A helical minibinder for the epsilon subunit of CO dehydrogenase/acetyl-CoA synthase

The target is subunit epsilon of the CO dehydrogenase/acetyl-CoA synthase complex from a Candidatus Bathyarchaeota archaeon. The binder is an 85-residue miniprotein.

Target sequence: MPTTQKTCLGSIIEVVDVAVTPWQLGNIFGPRVAIQVKGDAAGRMIKNAKHPLLVAGGNVLKEFVGDKLYIEFIVELLKARDMPLIATGASYKDFADRGLSPVQIMNAVEVVDRLRDSDWSVDGKGPHDLVVFAGLSYQYLSQLLSCIKHFATHLRTLCLDRYYHPNADLSFPNLTEDQWMENLKLLLDNARLR

Starting binder: MEEFRRWLKRKAEELKENVRNAPDYEEKKEFVITFIDELFYEADKLGVDVMVAYRIARLVTEKFLEGSKADLDEELRRILDEAEN

Co-folded model of the target and the binder:
């Protein structure tokens, strides 16, 4: 796979063109958007995925879930449900300092390029069937999810962030801070492998 | 899988009725989200592949919230038949 950003993000999604040709049966009459879920269903998705992958960005060091930094929730999630962690941007050291062994990749575009290969896995334990995103900026993640939806149809995507991501396969609806804390607690409880 | 098929048939009929009687889009959405919560719970309980649960959730969302004209019962059967093979 070429490493240039144009390979993935340069592709034009044809959904709008399909939507403006209304006379053809089978045309998509609007973009497919993420299924809105609550924390318990999201947690069960993570628990029961065969080879989940967690991708965490720098906003895990900036956002709060209740009175704790978002990274603290991510650590608790990984204790409850072990899965490989890719730390993009500035978060690598903070995860390592908490005793985790993240895989550092220079940026999330490289992760998306690798995910296009339906046989790739970060840890060699079989291809990822679920990729979970936390703490990337909204605009950046939205573009990455759009690319994945188009080129990596072998896997599902789930967003943990407080705001609805229509380009994911599963997302929370827009949540208040209190609702987000409640949903992440439900997610954690239902992701546990016990 | 037999228990899950019976559960799904009953709950899908329940959802059709609830959505038919719903006064607006927001109530339809609440019924669909509630169904999805129950679906993931039941799939987990009965050992049904979570990706099968996802496909069912996608179908139901498309059918009731996004205007798909697909035959719900036929597509549910197709998803479950494929899951058994």
């Amino acid at each position: 796979m070429p490493t240039t950003q144009k390979t993935c993000l340069g592709s034009i999604i044809e959904v709008v063109d399909v939507a403006v040709t209304p006379w053809q049966l089978g045309n998509i009459f609007g973009p497919r958007v993420a299924i809105q879920v609550k924390g318990d269903a999201a947690g069960r998705m993570i628990k029961n995925a065969k080879h989940p992958l967690l991708v965490a960005g720098g906003n895990v060091l900036k956002e709060f879930v209740g009175d704790k930094l978002y990274i603290e929730f991510i650590v608790e999630l990984l204790k409850a449900r072990d899965m490989p962690l890719i730390a993009t941007g500035a978060s690598y050291k903070d995860f390592a300092d908490r005793g985790l062994s993240p895989v550092q990749i220079m940026n999330a575009v490289e992760v998306v390029d690798r995910l296009r290969d339906s046989d790739w896995s970060v840890d060699g334990k079989g291809p990822h069937d679920l990729v979970v995103f936390a703490g990337l900026s909204y605009q950046y993640l939205s573009q990455l999810l759009s690319c994945i939806k188009h080129f990596a149809t072998h896997l599902r995507t789930l967003c943990l962030d407080r705001y609805y991501h229509p380009n994911a396969d599963l997302s929370f609806p827009n949540l208040t801070e209190d609702q987000w804390m409640e949903n992440l607690k439900l997610l954690l409880d239902n992701a546990r492998l016990r | 899988m037999e228990e899950f098929r019976r559960w799904l048939k009953r709950k899908a009929e329940e959802l059709k009725e609830n959505v038919r009687n719903a006064p607006d889009y927001e109530e339809k959405k609440e019924f669909v989200i509630t169904f999805i919560d129950e679906l993931f719970y039941e799939a987990d309980k009965l050992g049904v592949d979570v990706m099968v649960a996802y496909r069912i959730a996608r179908l139901v969302t498309e059918k009731f919230l996004e205007g798909s004209k697909a035959d719900l019962d036929e597509e549910l059967r197709r998803i479950l038949d494929e899951a058994e093979n």

The site on the target joins a helix bearing D40, A41, R44, M45, K47 and N48 to a loop running through V33, I35, Q36 and K38. A strand contributes R156, and another loop D169, L170 and P173. The binder faces this surface with its second and third helices. All structures and binding outcomes described here come from calculation, not experiment. Each step makes substitutions in the best design so far, the incumbent, and is compared with it.

The first step changes D to N at position 37 and D to Y at position 44. Binder D37 rests against target K38, near the like charge of target D40, while binder D44 forms salt bridges with target R44 and K47 and a hydrogen bond with N48. Predicted affinity decreases sharply, and no reliable bound arrangement emerges. Losing the salt bridges is a likely cause, although the two substitutions cannot be separated.

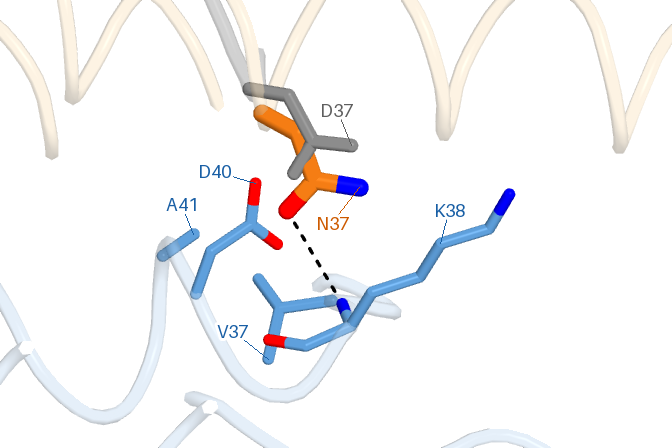
D to N at binder position 37, with the old side chain in gray, the new one in orange, and target V37, K38, D40 and A41 in blue. In every panel, a dashed line is a polar contact in that particular model; the text goes by what most predictions agree on, which may be fewer bonds.

The second step substitutes M to R at position 51 and E to Y at position 62. Binder M51 lies against target M45, D129 and R156, and binder E62 grazes target R32. The result is a large predicted loss, with the binder's placement uncertain. An arginine at 51 may be poorly suited to a spot flanked by a methionine and another arginine.

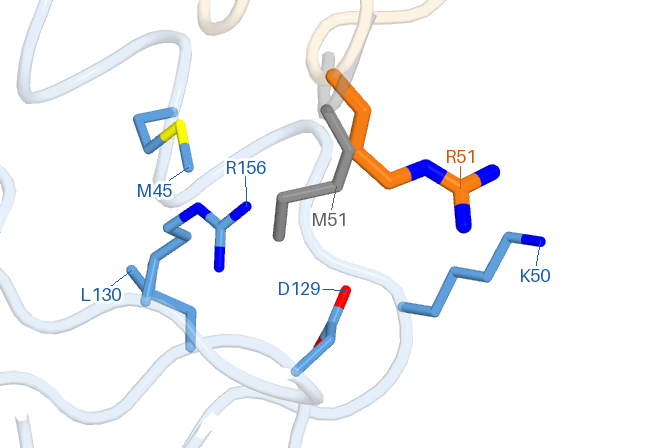
M to R at binder position 51, among target M45, K50, D129, L130 and R156.

The third step changes K to Y at position 29 and E to R at position 62. The original residues make only glancing contact, with target Q36 and R32 respectively. Predicted binding is much weaker, and the complex cannot be modelled with confidence. Repulsion between the new arginine and target R32 is possible, but such light contacts do not explain a loss this large.

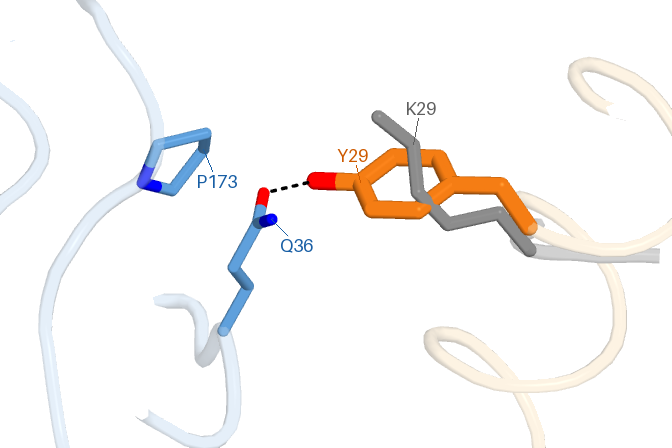
K to Y at binder position 29, with target Q36 and P173.

The fourth step, still from the starting design, makes T to E at position 34 and R to K at position 77. Neither original residue has a persistent contact with the target. Predicted affinity increases, and this variant becomes the incumbent. Binder E34 forms a salt bridge with target K38, which no longer rests against binder D37, while binder K77 remains unengaged. The new charge pair is the more plausible source of the gain, though it is not tested alone.

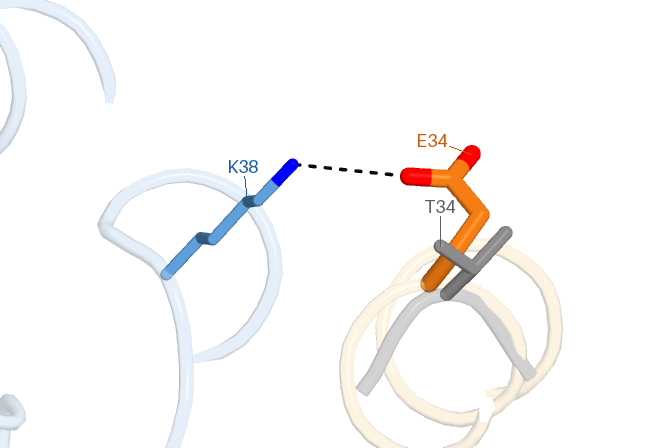
T to E at binder position 34, with target K38.

The fifth step changes Y to F at position 25 and K to V at position 29. Binder Y25 has no lasting target contact, and binder K29 brushes target Q36. Computed binding goes down. The new residues touch the target as little as the old ones, but contacts move elsewhere. Binder I36 and D37 settle against target I35 and K38 respectively, while binder F40 loses target R44, and binder M51 loses target M45 and D129. Valine's low helix propensity might contribute, but the local contacts give no clear cause.

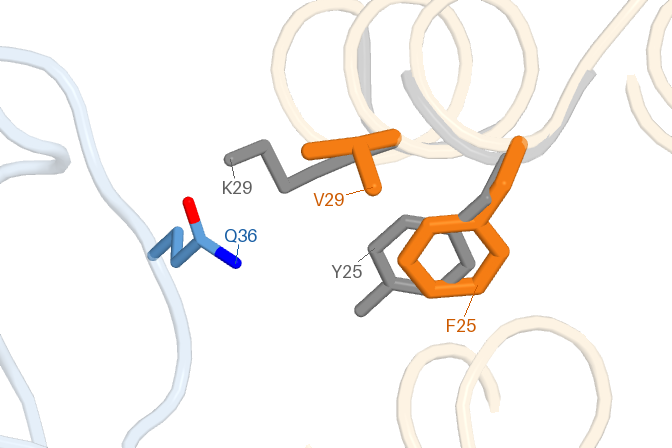
Y to F at binder position 25 and K to V at position 29, with target Q36 and the old binder superimposed on the new pose.

The sixth step introduces K to Q at position 29, where the lysine skims target Q36, and L to M at position 65, where the leucine has no regular partner on the target. Predicted binding is essentially unchanged, so the incumbent stays. Binder Q29 lies against target Q36 and hydrogen bonds to it, and binder M65 just reaches target V33. Some packing is added elsewhere, but binder D44 loses its bonds to target K47 and N48, and binder F40 loses target R44. The gains and losses may cancel.

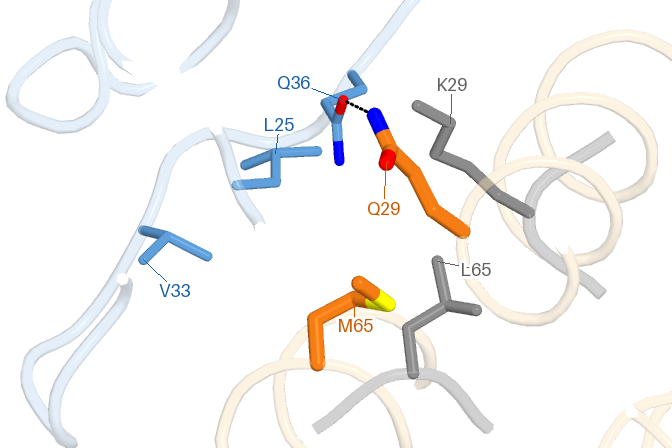
K to Q at binder position 29 and L to M at position 65, with target L25, V33 and Q36.

The seventh step changes I to M at position 36 and F to Y at position 40. Binder I36 lightly touches target I35, Q36, V37 and A41, and binder F40 sits on target A41, R44 and M45. Predicted binding is greatly reduced, leaving no dependable model of the complex. The phenyl ring occupies a largely nonpolar patch, where an added hydroxyl may find neither room nor a partner. The longer methionine could also crowd the interface.

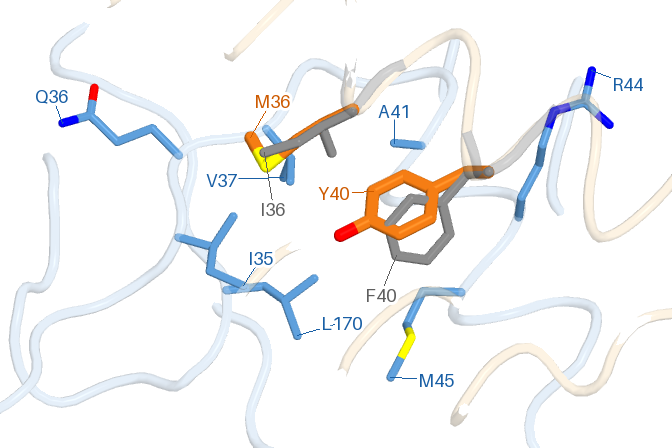
F to Y at binder position 40 and I to M at position 36, overlaid on the earlier design's pose, with target I35, Q36, V37, A41, R44, M45 and L170.

The eighth step makes E to W at position 34 and A to M at position 57. Binder E34 holds the salt bridge to target K38, and binder A57 is just in reach of target I35. Computed binding goes down steeply, and the binder finds no convincing placement. The starting design is modelled at the site without that salt bridge, so its removal seems an incomplete explanation. Added bulk at either position may be responsible.

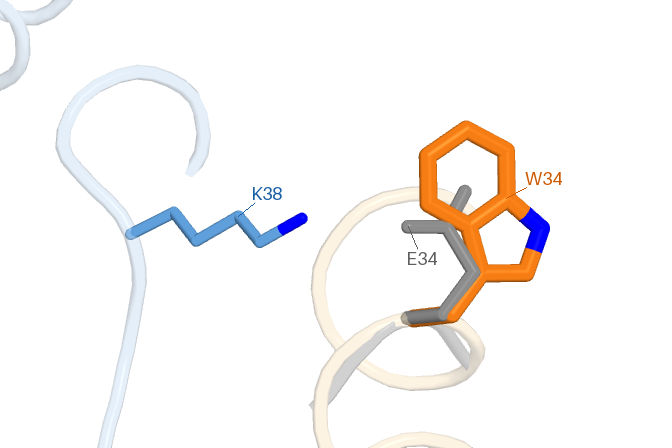
E to W at binder position 34, overlaid on the earlier design's pose, with target K38.

The ninth step substitutes Y to H at position 41 and R to K at position 58. Binder Y41 leans on target R44. Binder R58 contacts target I35 and the like-charged R32, and hydrogen bonds to the backbone of target V33. Predicted affinity stays about level, and neither substitution is kept. The binder shifts, with its H41 adding a hydrogen bond to target R44 and its K58 retaining only target I35. Elsewhere, packing grows on the target's loops and recedes from its helix, apparently an even trade.

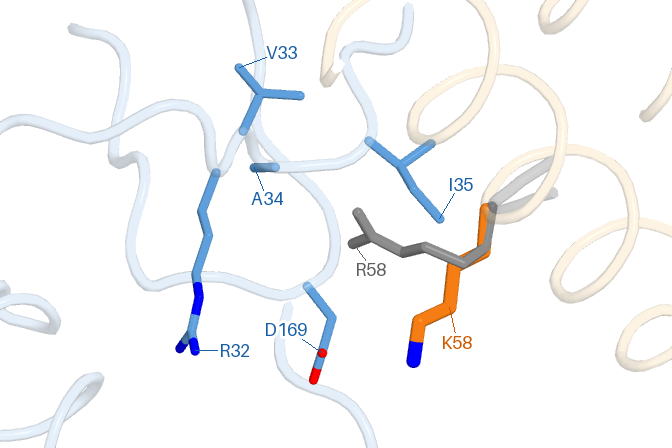
R to K at binder position 58, with target R32, V33, A34, I35 and D169.

The tenth step changes F to M at position 40 and R to L at position 58. These replace the ring lying on target A41, R44 and M45 and the arginine bonded to the backbone of target V33. A large predicted loss follows, with no trustworthy bound structure. Methionine lacks the ring's broad face, and leucine lacks the charge and reach that arginine and lysine share. Either difference could matter.

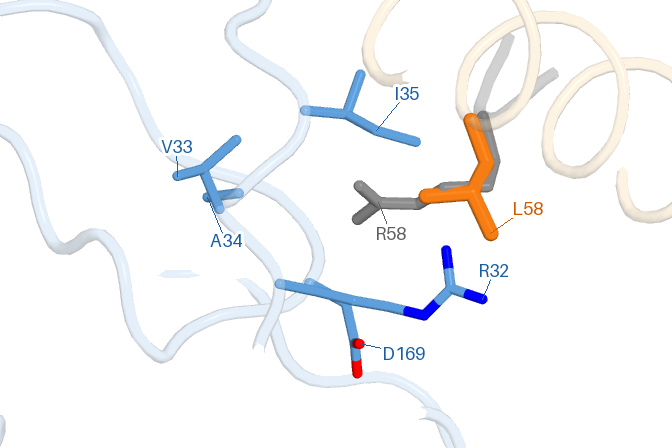
R to L at binder position 58, with target R32, V33, A34, I35 and D169.

The eleventh step makes Y to A at position 41 and E to G at position 66. Binder Y41 rests on target R44, and binder E66 grazes target V33. Predicted binding is stronger, and both substitutions pass into the incumbent. The new residues touch those same partners only faintly. Binder K29, I33 and I36 gain packing against target Q36, P173 and I35 respectively, while binder F40 loses target R44 and M45, and binder D44 its hydrogen bond to target N48. Smaller side chains may let the binder settle toward the loops, but the contacts alone do not account for the gain.

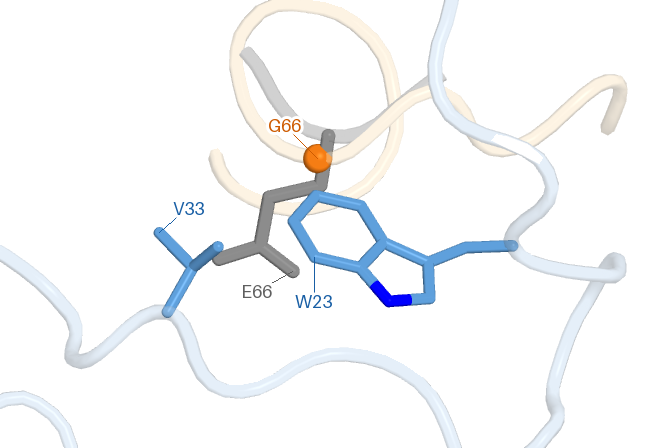
E to G at binder position 66, with target W23 and V33 and the old binder superimposed on the new pose.

The twelfth step changes Y to F at position 25 and D to S at position 37. Binder Y25 still has no lasting contact, while binder D37 lies against target K38 and close to the negative charge of target D40. Predicted binding is improved, giving a new incumbent. Binder S37 hydrogen bonds to target D40, and binder F25 remains unengaged. Binder F40 recovers target R44 and M45 and binder I33 adds target V37, although binder I36 loosens from target I35. Exchanging repulsion for a hydrogen bond is the likely benefit. Asparagine also removes the charge in the first step, but there the loss of binder D44 may mask any advantage.

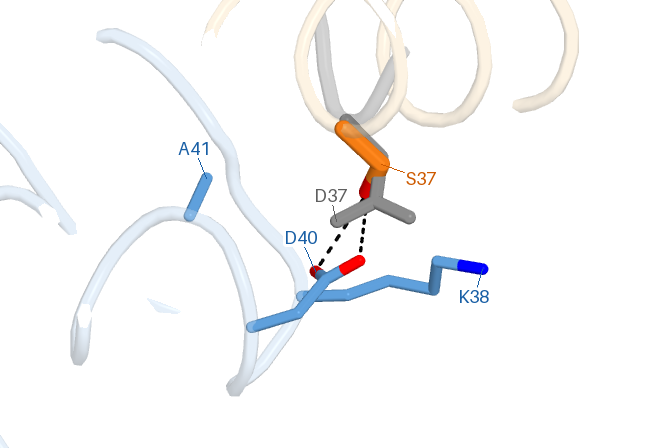
D to S at binder position 37, with target K38, D40 and A41.

The thirteenth step introduces M to F at position 51 and E to M at position 62. In this incumbent, binder M51 contacts only target R156, and binder E62 has no steady partner. Computed binding hardly moves, and the incumbent stands. Binder F51 spreads across target M45, A49, D129 and R156, and binder M62 skims target G30 and V33. Binder D44 regains target N48, while binder T61 loses target V33. Position 51 seems to accept a larger nonpolar group without clear profit.

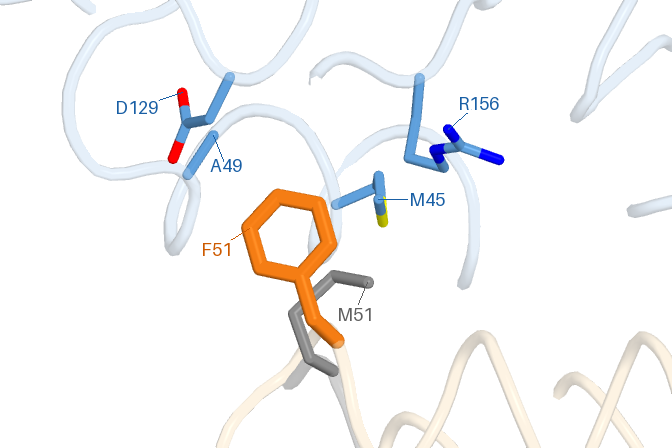
M to F at binder position 51, with target M45, A49, D129 and R156.

The fourteenth step substitutes E to Q at position 34 and Y to F at position 54. Binder E34 pairs with target K38, while binder Y54 nestles among target I35, R156, D169 and L170 and hydrogen bonds to D169. Predicted affinity is about the same, and the variant is not carried forward. Binder Q34 hydrogen bonds to target K38, and binder F54 keeps the ring's packing and adds target M45. The hydroxyl's bond disappears, as does one from binder R58 to the backbone of target D169. This suggests that the ring matters more than its hydroxyl, and that a neutral polar partner can serve target K38.

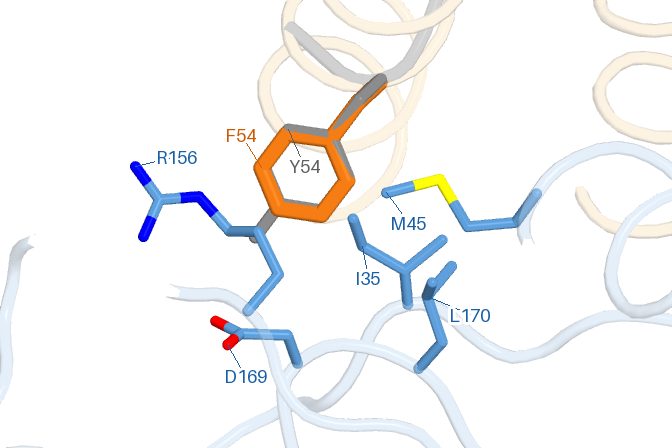
Y to F at binder position 54, with target I35, M45, R156, D169 and L170.

The fifteenth step changes Y to R at position 54 and R to L at position 58. Binder Y54 occupies the patch around target I35, R156 and L170. Binder R58 by now lies on target I35, hydrogen bonds to the backbones of target V33 and D169, and forms a salt bridge with D169. Predicted binding is far weaker, and the bound geometry is unresolved. A positive charge in place of the ring beside target R156 is probably unfavorable, and leucine can make none of the polar bonds at 58. Both variants with this leucine fare badly, though neither isolates it.

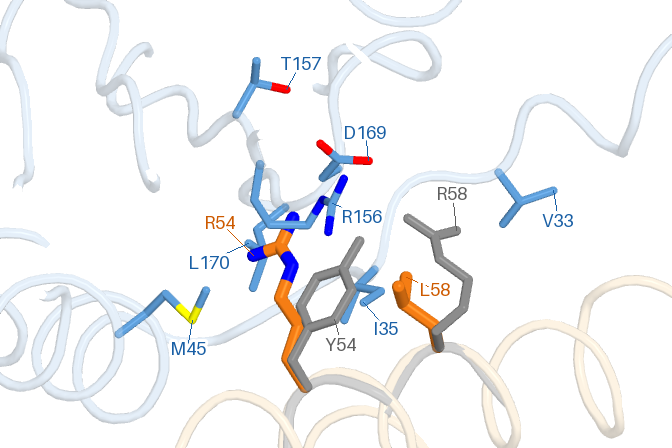
Y to R at binder position 54 and R to L at position 58, overlaid on the earlier design's pose, with target V33, I35, M45, R156, D169 and L170.

The best design is the incumbent from the twelfth step. It carries Y to F at position 25, T to E at 34, D to S at 37, Y to A at 41, E to G at 66 and R to K at 77. Its predicted binding is far stronger than that of the starting design, and its interface is modelled with confidence.

Final binder: MEEFRRWLKRKAEELKENVRNAPDFEEKKEFVIEFISELFAEADKLGVDVMVAYRIARLVTEKFLGGSKADLDEELKRILDEAEN

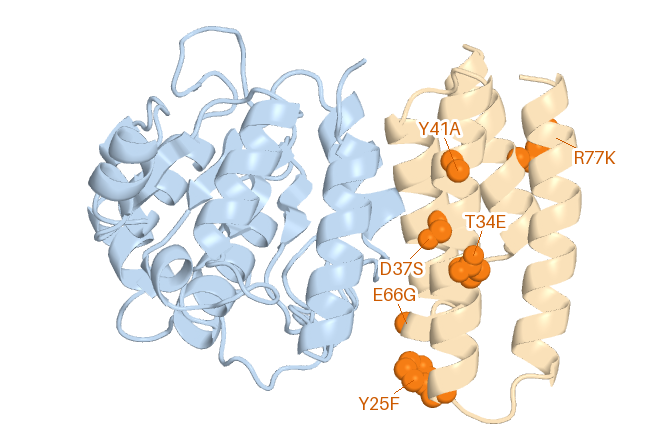
The final complex, with the target in pale blue, the binder in pale orange, and side chains that differ from the start as orange spheres.

The predictions favor a binder with nonpolar packing bordered by well-matched polar groups. Binder F40 and V50 cover the target helix around M45, and an aromatic ring at binder position 54, tyrosine or phenylalanine, meets target I35 and L170. Binder I33, A57 and T61 lie along the target's loops, and position 51 takes methionine or phenylalanine. Among the binder's polar positions, the predictions favor an acid at 44 for target R44 and K47, glutamate or glutamine at 34 for target K38, a small neutral hydrogen bond donor at 37 for target D40, and a long basic side chain at 58 near target I35 and D169. Position 41 needs no large side chain.

Because the substitutions come in pairs, the warnings are less certain. The predictions disfavor variants that replace binder F40 or D44, put arginine at 51 or 54 beside target R156, put leucine at 58, or add bulk at 34 and 57 together. Tyrosine at 29 combined with arginine at 62 is also best avoided.